The target is diadenosine tetraphosphate hydrolase from Moritella.

Target sequence: MTQFLLHPQLVADTTLVGEFPLCQVLLTNDGNFPWLILVPKINGITEFHELTDEQQAQFLIESNAVSRLLKDGLYADKINIAALGNMVPQLHIHHVARFKEDACWPKPIWGQLPPISRTPEQAAQLITIISTTLKAGFISR

Starting nanobody, numbered sequentially rather than by an antibody scheme: EVQLVESGGGLVQAGGSLRLSCVASGITLSHSITAWYRQPPGNERDWVATIMGERTFYADSVKGRFTVSRDNAKNTLYLQMNSLEPEDTATYYCWDLRRPIWGQGTLVTVSS

Predicted complex (target, then binder):
Amino acid sequence: MTQFLLHPQLVADTTLVGEFPLCQVLLTNDGNFPWLILVPKINGITEFHELTDEQQAQFLIESNAVSRLLKDGLYADKINIAALGNMVPQLHIHHVARFKEDACWPKPIWGQLPPISRTPEQAAQLITIISTTLKAGFISR
Amino acid sequence: EVQLVESGGGLVQAGGSLRLSCVASGITLSHSITAWYRQPPGNERDWVATIMGERTFYADSVKGRFTVSRDNAKNTLYLQMNSLEPEDTATYYCWDLRRPIWGQGTLVTVSS
Repeated sequence: MTQFLLHPQLVADTTLVGEFPLCQVLLTNDGNFPWLILVPKINGITEFHELTDEQQAQFLIESNAVSRLLKDGLYADKINIAALGNMVPQLHIHHVARFKEDACWPKPIWGQLPPISRTPEQAAQLITIISTTLKAGFISR
Repeated sequence: EVQLVESGGGLVQAGGSLRLSCVASGITLSHSITAWYRQPPGNERDWVATIMGERTFYADSVKGRFTVSRDNAKNTLYLQMNSLEPEDTATYYCWDLRRPIWGQGTLVTVSS
């Protein structure tokens, strides 16, 4: 069994929250937004259509769980979902909580703000909130 | 527009108490995750306490001495600081998940 390898840039930009059966769940280090990334644990996949039908169905289950966390658990007004693979080709799907009050509303967040660092304590706390809210099929790290 | 305005800082002797306030406008604190941070002189900003709904969380360095609370009617976040130590000297900032910007803060100086 080949071990799944997360792309080095994703490792550098994120903190692992935990995993579902299909995806790792990553928290971005940019503190401007509650911004999670789902990465299917399949080496060599670069586009969503390369997943099998069963994997795509499983992805929606996991993506919906994350979306409910952001919407209901973190009080988001909207969820933005995007797969932007031009720099990091490994398939990864952004899930961003958006607030009418956030710094970029109503624009997409990419290219808008310099990142704000989270302290380790701030990251750990947000990860705890996320992992305790994501229950079914989720294994916290 | 979203504003978070901190107040209540000042000079206090070690062992004393202060209550900080953070008045919010443009957001509703009861439907958010709100926190206190502090920046000691010449140092990085550190997390102090968080309130999320009815749950509260504290940094180890302030547990048992500080209490975070919220008055929903006034849309105001509070930090009750007891048994203050010189190491608590810092500018204190409130922060909210919906709009994570930093205001001016309120200076707390604890003299020995």

Every structure and outcome described here is predicted by computation, and none is measured.

In the first trial, T50N and L97E together seem to diminish predicted affinity sharply. In the starting design, which serves as the template, the binder's Thr50 hydrogen-bonds to target Gln125, and its Leu97 rests against target Pro34, Leu74 and Phe99. The variant has no reliable pose. A carboxylate probably suits that nonpolar patch poorly, although either edit could be responsible.

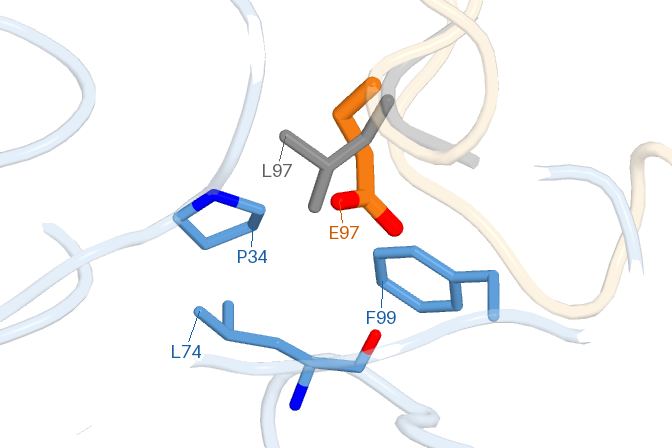
L97E, laid onto the template's pose, with the old side chain gray, the new one orange, and target Pro34, Leu74 and Phe99 blue. Here and below, any dashes link polar atoms that lie close in one sampled model; the description keeps to bonds found in a majority of the models.

After G26R, the predicted affinity is about the same. Glycine and arginine alike only graze target Glu101 from this CDR1 position, so the added charge finds no firm partner. The template stays.

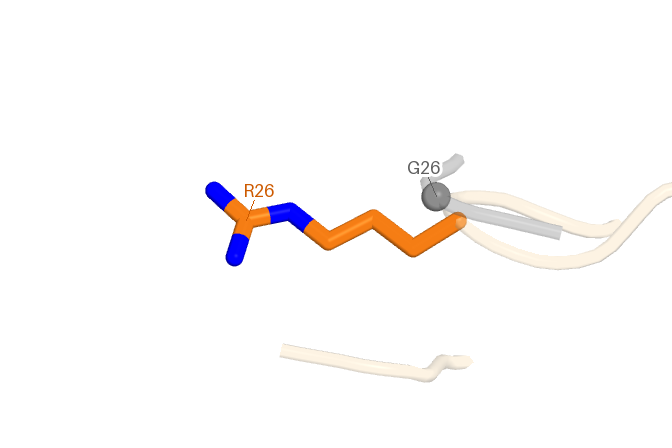
G26R, with no target residue near enough to draw.

For R98S, the prediction is weaker binding than the template's. Arg98 in CDR3 forms salt bridges with target Asp77 and Glu101, hydrogen-bonds to the backbone of target Tyr75 and lies against target Phe99. Serine has neither the charge nor the reach for this, which may be why the variant cannot be placed with confidence.

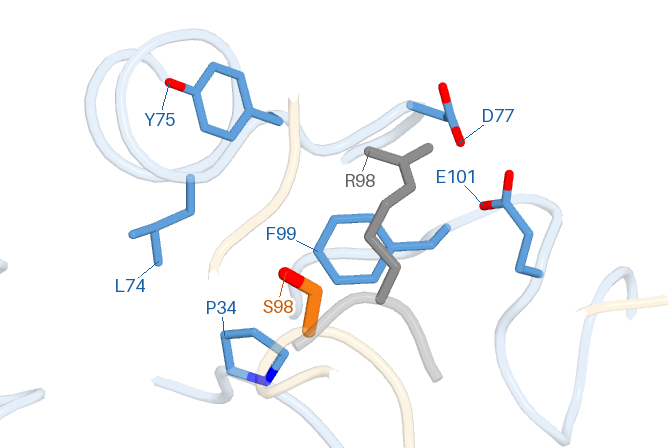
R98S, laid onto the template's pose, among target Pro34, Leu74, Tyr75, Asp77, Phe99 and Glu101.

P100I appears to reduce modelled affinity greatly. The binder's Pro100 sits against target Asn32, and with isoleucine there is no dependable pose. A branched hydrocarbon may fit badly beside this polar loop residue.

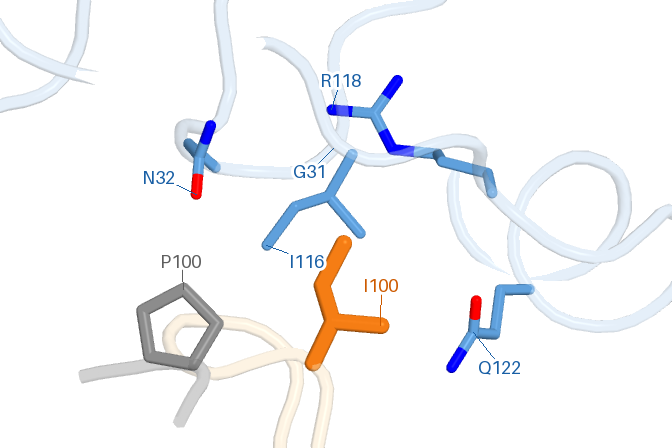
P100I, with target Gly31, Asn32, Ile116, Arg118 and Gln122.

After R99W, the expected affinity is lower. The binder's Arg99 hydrogen-bonds to the backbone of target Glu101 and lies along Glu101, Asp102 and Ala103. The variant's placement is uncertain, but a bulky neutral ring plausibly suits this acidic stretch less than a flexible cation does.

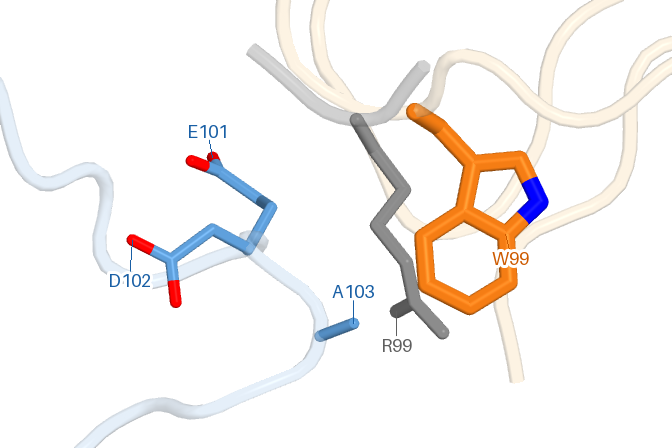
R99W, with target Glu101, Asp102 and Ala103.

For H31K with R55S, predicted binding improves on the template. Binder position 31 only brushes target Tyr75 before and after, and position 55 has no lasting contact in either form. Elsewhere, the binder's Trp95 gains a contact with target Gln122. These contacts do not clearly explain the gain or assign it to one edit, and both edits enter the template.

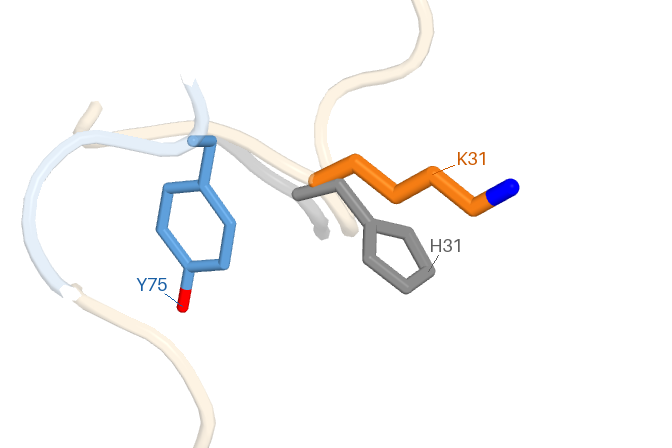
H31K, with target Tyr75.

I33T seems to cost much of the predicted affinity. Ile33 in CDR1 nestles against target Leu74, Tyr75 and Ile129, whereas the threonine variant finds no convincing pose. A hydroxyl is probably unwelcome on so hydrophobic a surface, where it would shed water for little return.

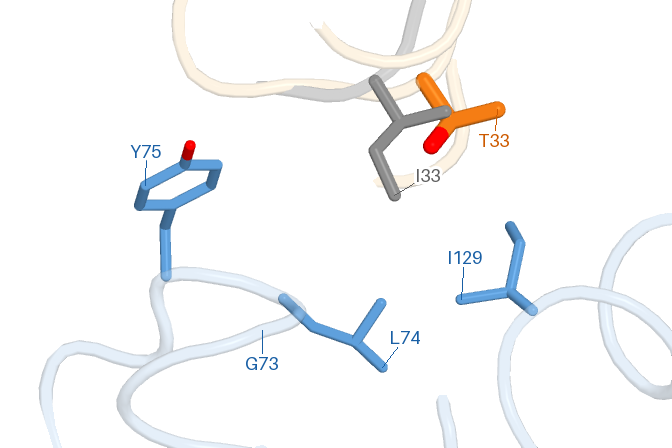
I33T, with target Gly73, Leu74, Tyr75 and Ile129.

After T28I, the computed affinity is essentially unchanged. Neither side chain at this CDR1 position keeps in touch with the target, and the edit is not retained.

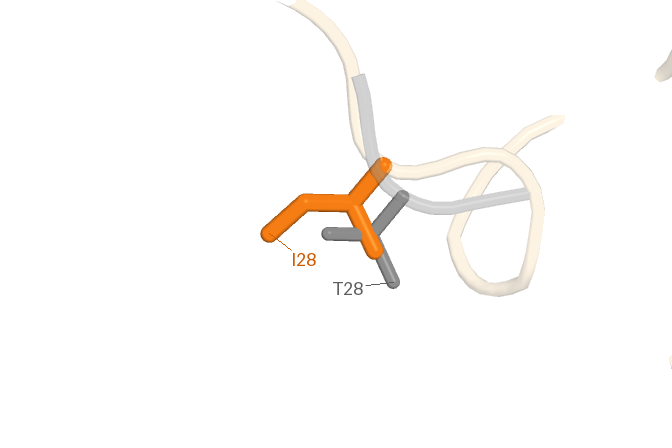
T28I, with no target residue close enough to show.

For T50I, the prediction is much weaker binding. Thr50 in CDR2 hydrogen-bonds to Gln125 on a target helix, and the variant has no trustworthy pose. Isoleucine keeps the branching but replaces the hydroxyl with a larger nonpolar group, so the missing bond, the extra bulk or both may be at fault.

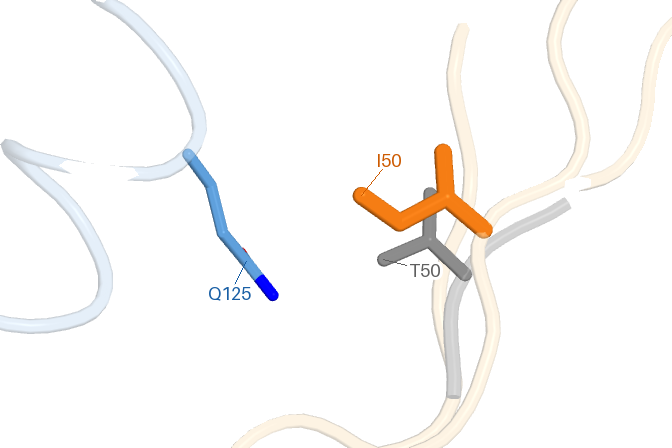
T50I, with target Gln125.

P100K appears to enhance predicted affinity greatly. Like proline, the binder's new lysine lies against target Asn32, but it also hydrogen-bonds to that residue's backbone. Proline has no hydrogen-bond donor, so this may underlie the gain. The wider interface shifts too: the backbones of binder Ser30 and Trp47 bond to target Tyr75 and Glu121 respectively, and binder Tyr37 meets target Gln125, while binder Ile27, Trp95 and Leu97 lose contacts. The edit joins the template.

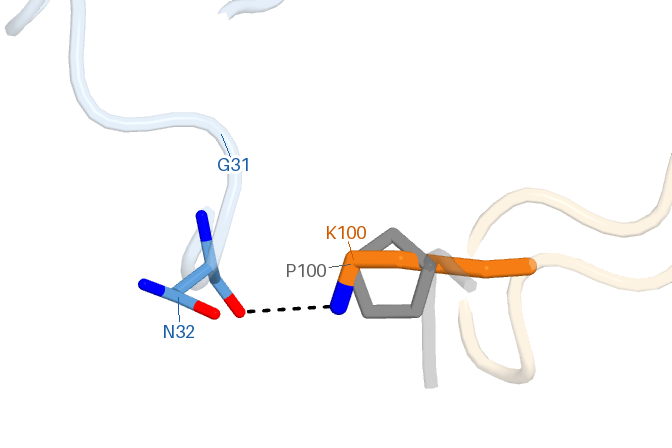
P100K, with target Gly31 and Asn32.

After T50S and R98Y, the modelled affinity is far lower. The binder's Ser50 preserves the hydrogen bond to target Gln125. Its Tyr98 still touches target Phe99 and hydrogen-bonds to Glu101, but the salt bridges and the bond to the target's Tyr75 backbone disappear. The lost arginine is the likelier cause, though the pair does not isolate it.

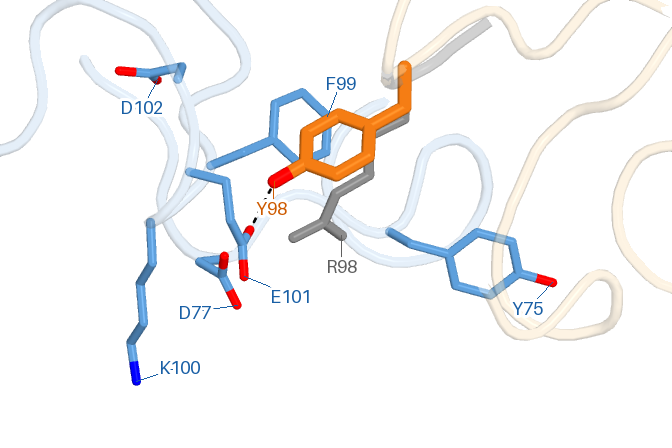
R98Y, with target Tyr75, Asp77, Phe99, Lys100, Glu101 and Asp102.

For R99K, predicted binding is about level with the template's. In this template the binder's Arg99 only skims target Glu101, while lysine forms a salt bridge with it. The bridge brings no clear benefit, suggesting that either cation serves, and arginine stays.

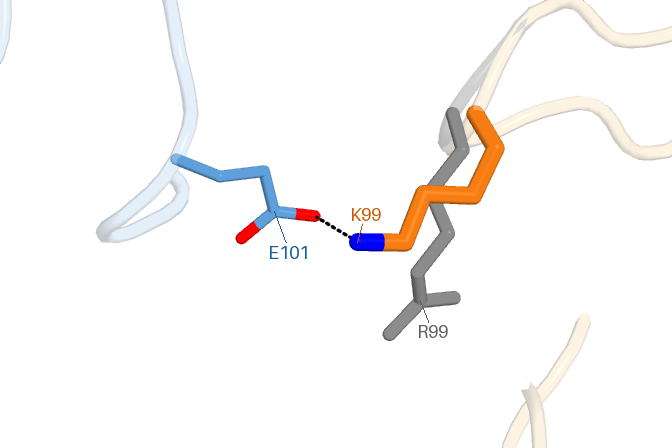
R99K, with target Glu101.

F57S seems to diminish computed affinity severely. Phe57 in CDR2 covers Thr128, Ile129 and Thr132 on the target helix. Serine presumably cannot replace that broad nonpolar contact, and the variant settles into no clear pose.

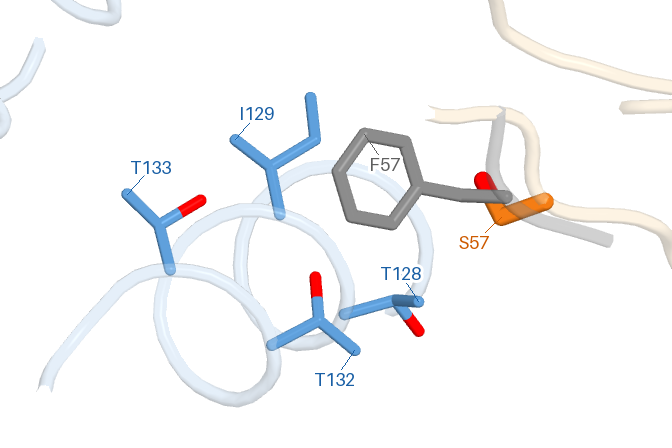
F57S, with target Thr128, Ile129, Thr132 and Thr133.

After S30T and F57Q, the predicted affinity is much lower. The binder's Thr30 loses the backbone hydrogen bond to target Tyr75, and its Gln57 trades the ring's packing for a hydrogen bond to target Thr132. Binder Trp47 and Met52 also lose contacts. The new polar bond apparently cannot repay these losses, but each edit's share is unknown.

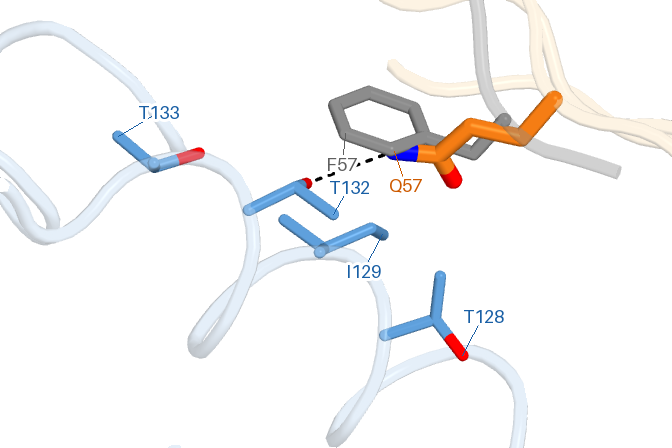
F57Q, with target Thr128, Ile129, Thr132 and Thr133.

For I33S with R98S, modelled binding is greatly weakened. The binder's Ser33 scarcely reaches target Leu74 and Tyr75, where isoleucine sits snugly, and its Ser98 keeps only the contact with target Phe99. Hydrophobic packing and charge pairing vanish together, in keeping with the earlier single edits at these positions.

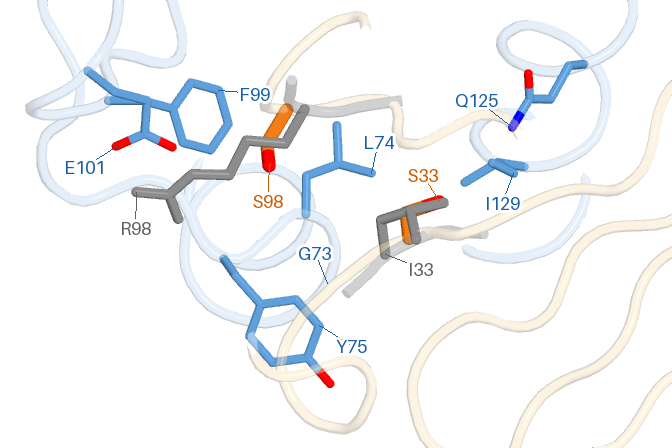
R98S and I33S, with target Gly73, Leu74, Tyr75, Phe99, Glu101, Gln125 and Ile129.

F57L and K100L together appear to lower predicted affinity steeply, leaving no credible pose. At binder position 57, leucine offers the target helix less surface than phenylalanine does. At position 100, it puts a branched hydrocarbon where lysine bonds to target Asn32, recalling P100I. Either change, or both, could matter.

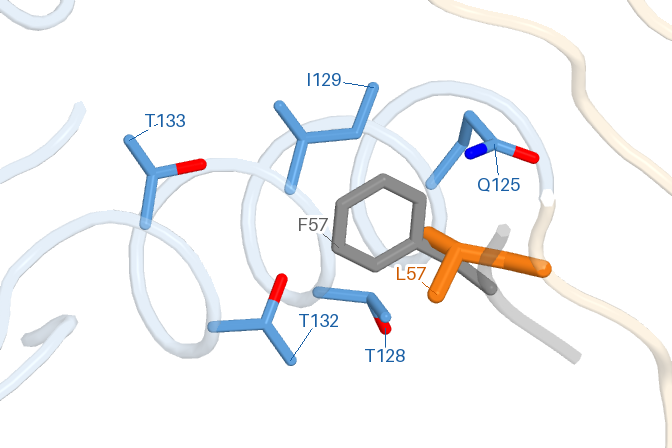
F57L, with target Gln125, Thr128, Ile129, Thr132 and Thr133.

After I33L, the expected affinity is about the same. The binder's Leu33 keeps the contact with target Leu74 and exchanges Tyr75 for Ile129, while binder Trp47 and Leu97 gain contacts. The patch seems to tolerate another aliphatic shape, but the template keeps isoleucine.

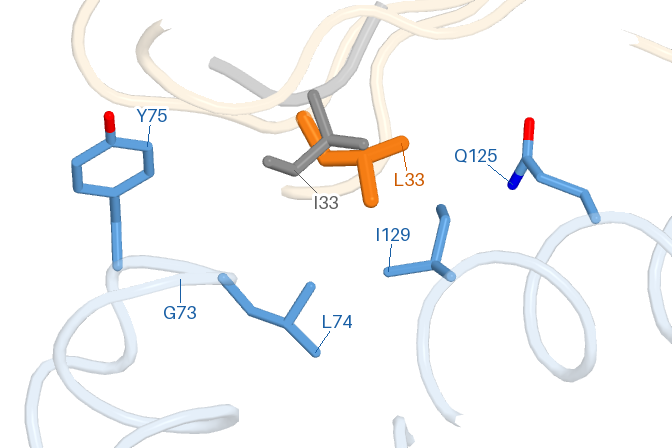
I33L, with target Gly73, Leu74, Tyr75, Gln125 and Ile129.

For I33V, the prediction is stronger binding than the template's, and the edit is kept. The binder's Val33 rests on target Leu74 and Tyr75 just as isoleucine does, so the contacts do not explain the gain. Valine is close to threonine in shape, however, which suggests that polarity rather than size accounts for the I33T result.

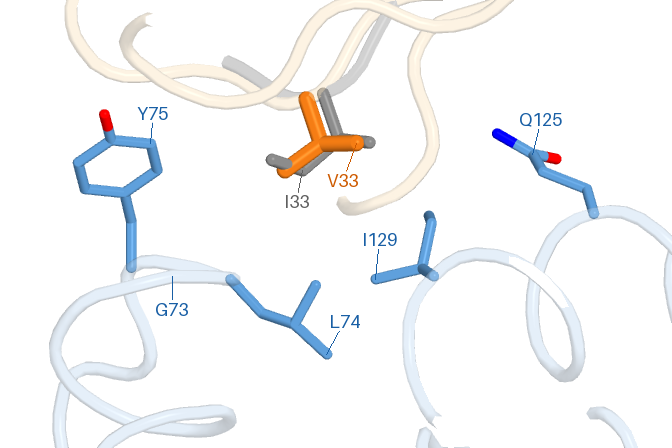
I33V, with target Gly73, Leu74, Tyr75, Gln125 and Ile129.

The best design overall carries H31K, I33V, R55S and P100K, and is predicted to bind far better than the starting nanobody.

Final sequence: EVQLVESGGGLVQAGGSLRLSCVASGITLSKSVTAWYRQPPGNERDWVATIMGESTFYADSVKGRFTVSRDNAKNTLYLQMNSLEPEDTATYYCWDLRRKIWGQGTLVTVSS

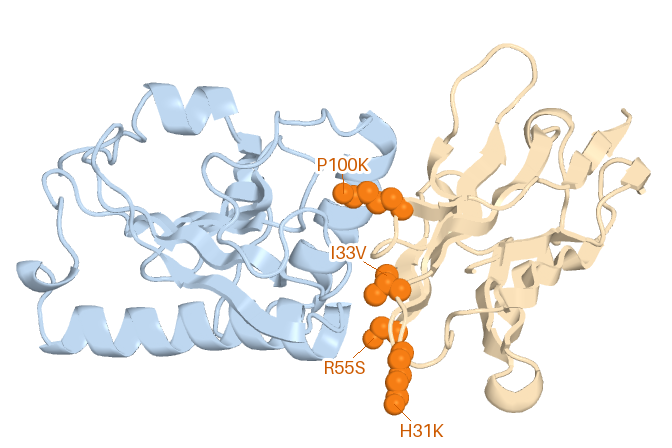
The whole final complex, with the target pale blue, the binder pale orange and the side chains changed by H31K, I33V, R55S and P100K as orange spheres.

Against this target, the predictions favor a CDR3 with long, positively charged hydrogen-bond donors. Binder Arg98 engages target Asp77, Glu101 and the Tyr75 backbone, binder Lys100 bonds to the backbone of target Asn32, and position 99 accepts arginine or lysine beside target Glu101.

They also favor an aliphatic residue at binder position 33 against target Leu74 and Tyr75, with valine the best of those tried. Along the target helix, they prefer the binder's small, hydroxyl-bearing Thr50 opposite Gln125 and its aromatic Phe57 across Thr128, Ile129 and Thr132. Binder Tyr37, Trp47, Met52 and Leu97 add packing, though none is tested alone.

The changes to avoid, by these predictions, are polar side chains at binder positions 33 and 57, loss of the arginine at 98, and bulky hydrophobic residues at 50, 99 and 100. The edits tried at the peripheral positions 26 and 28 make little difference.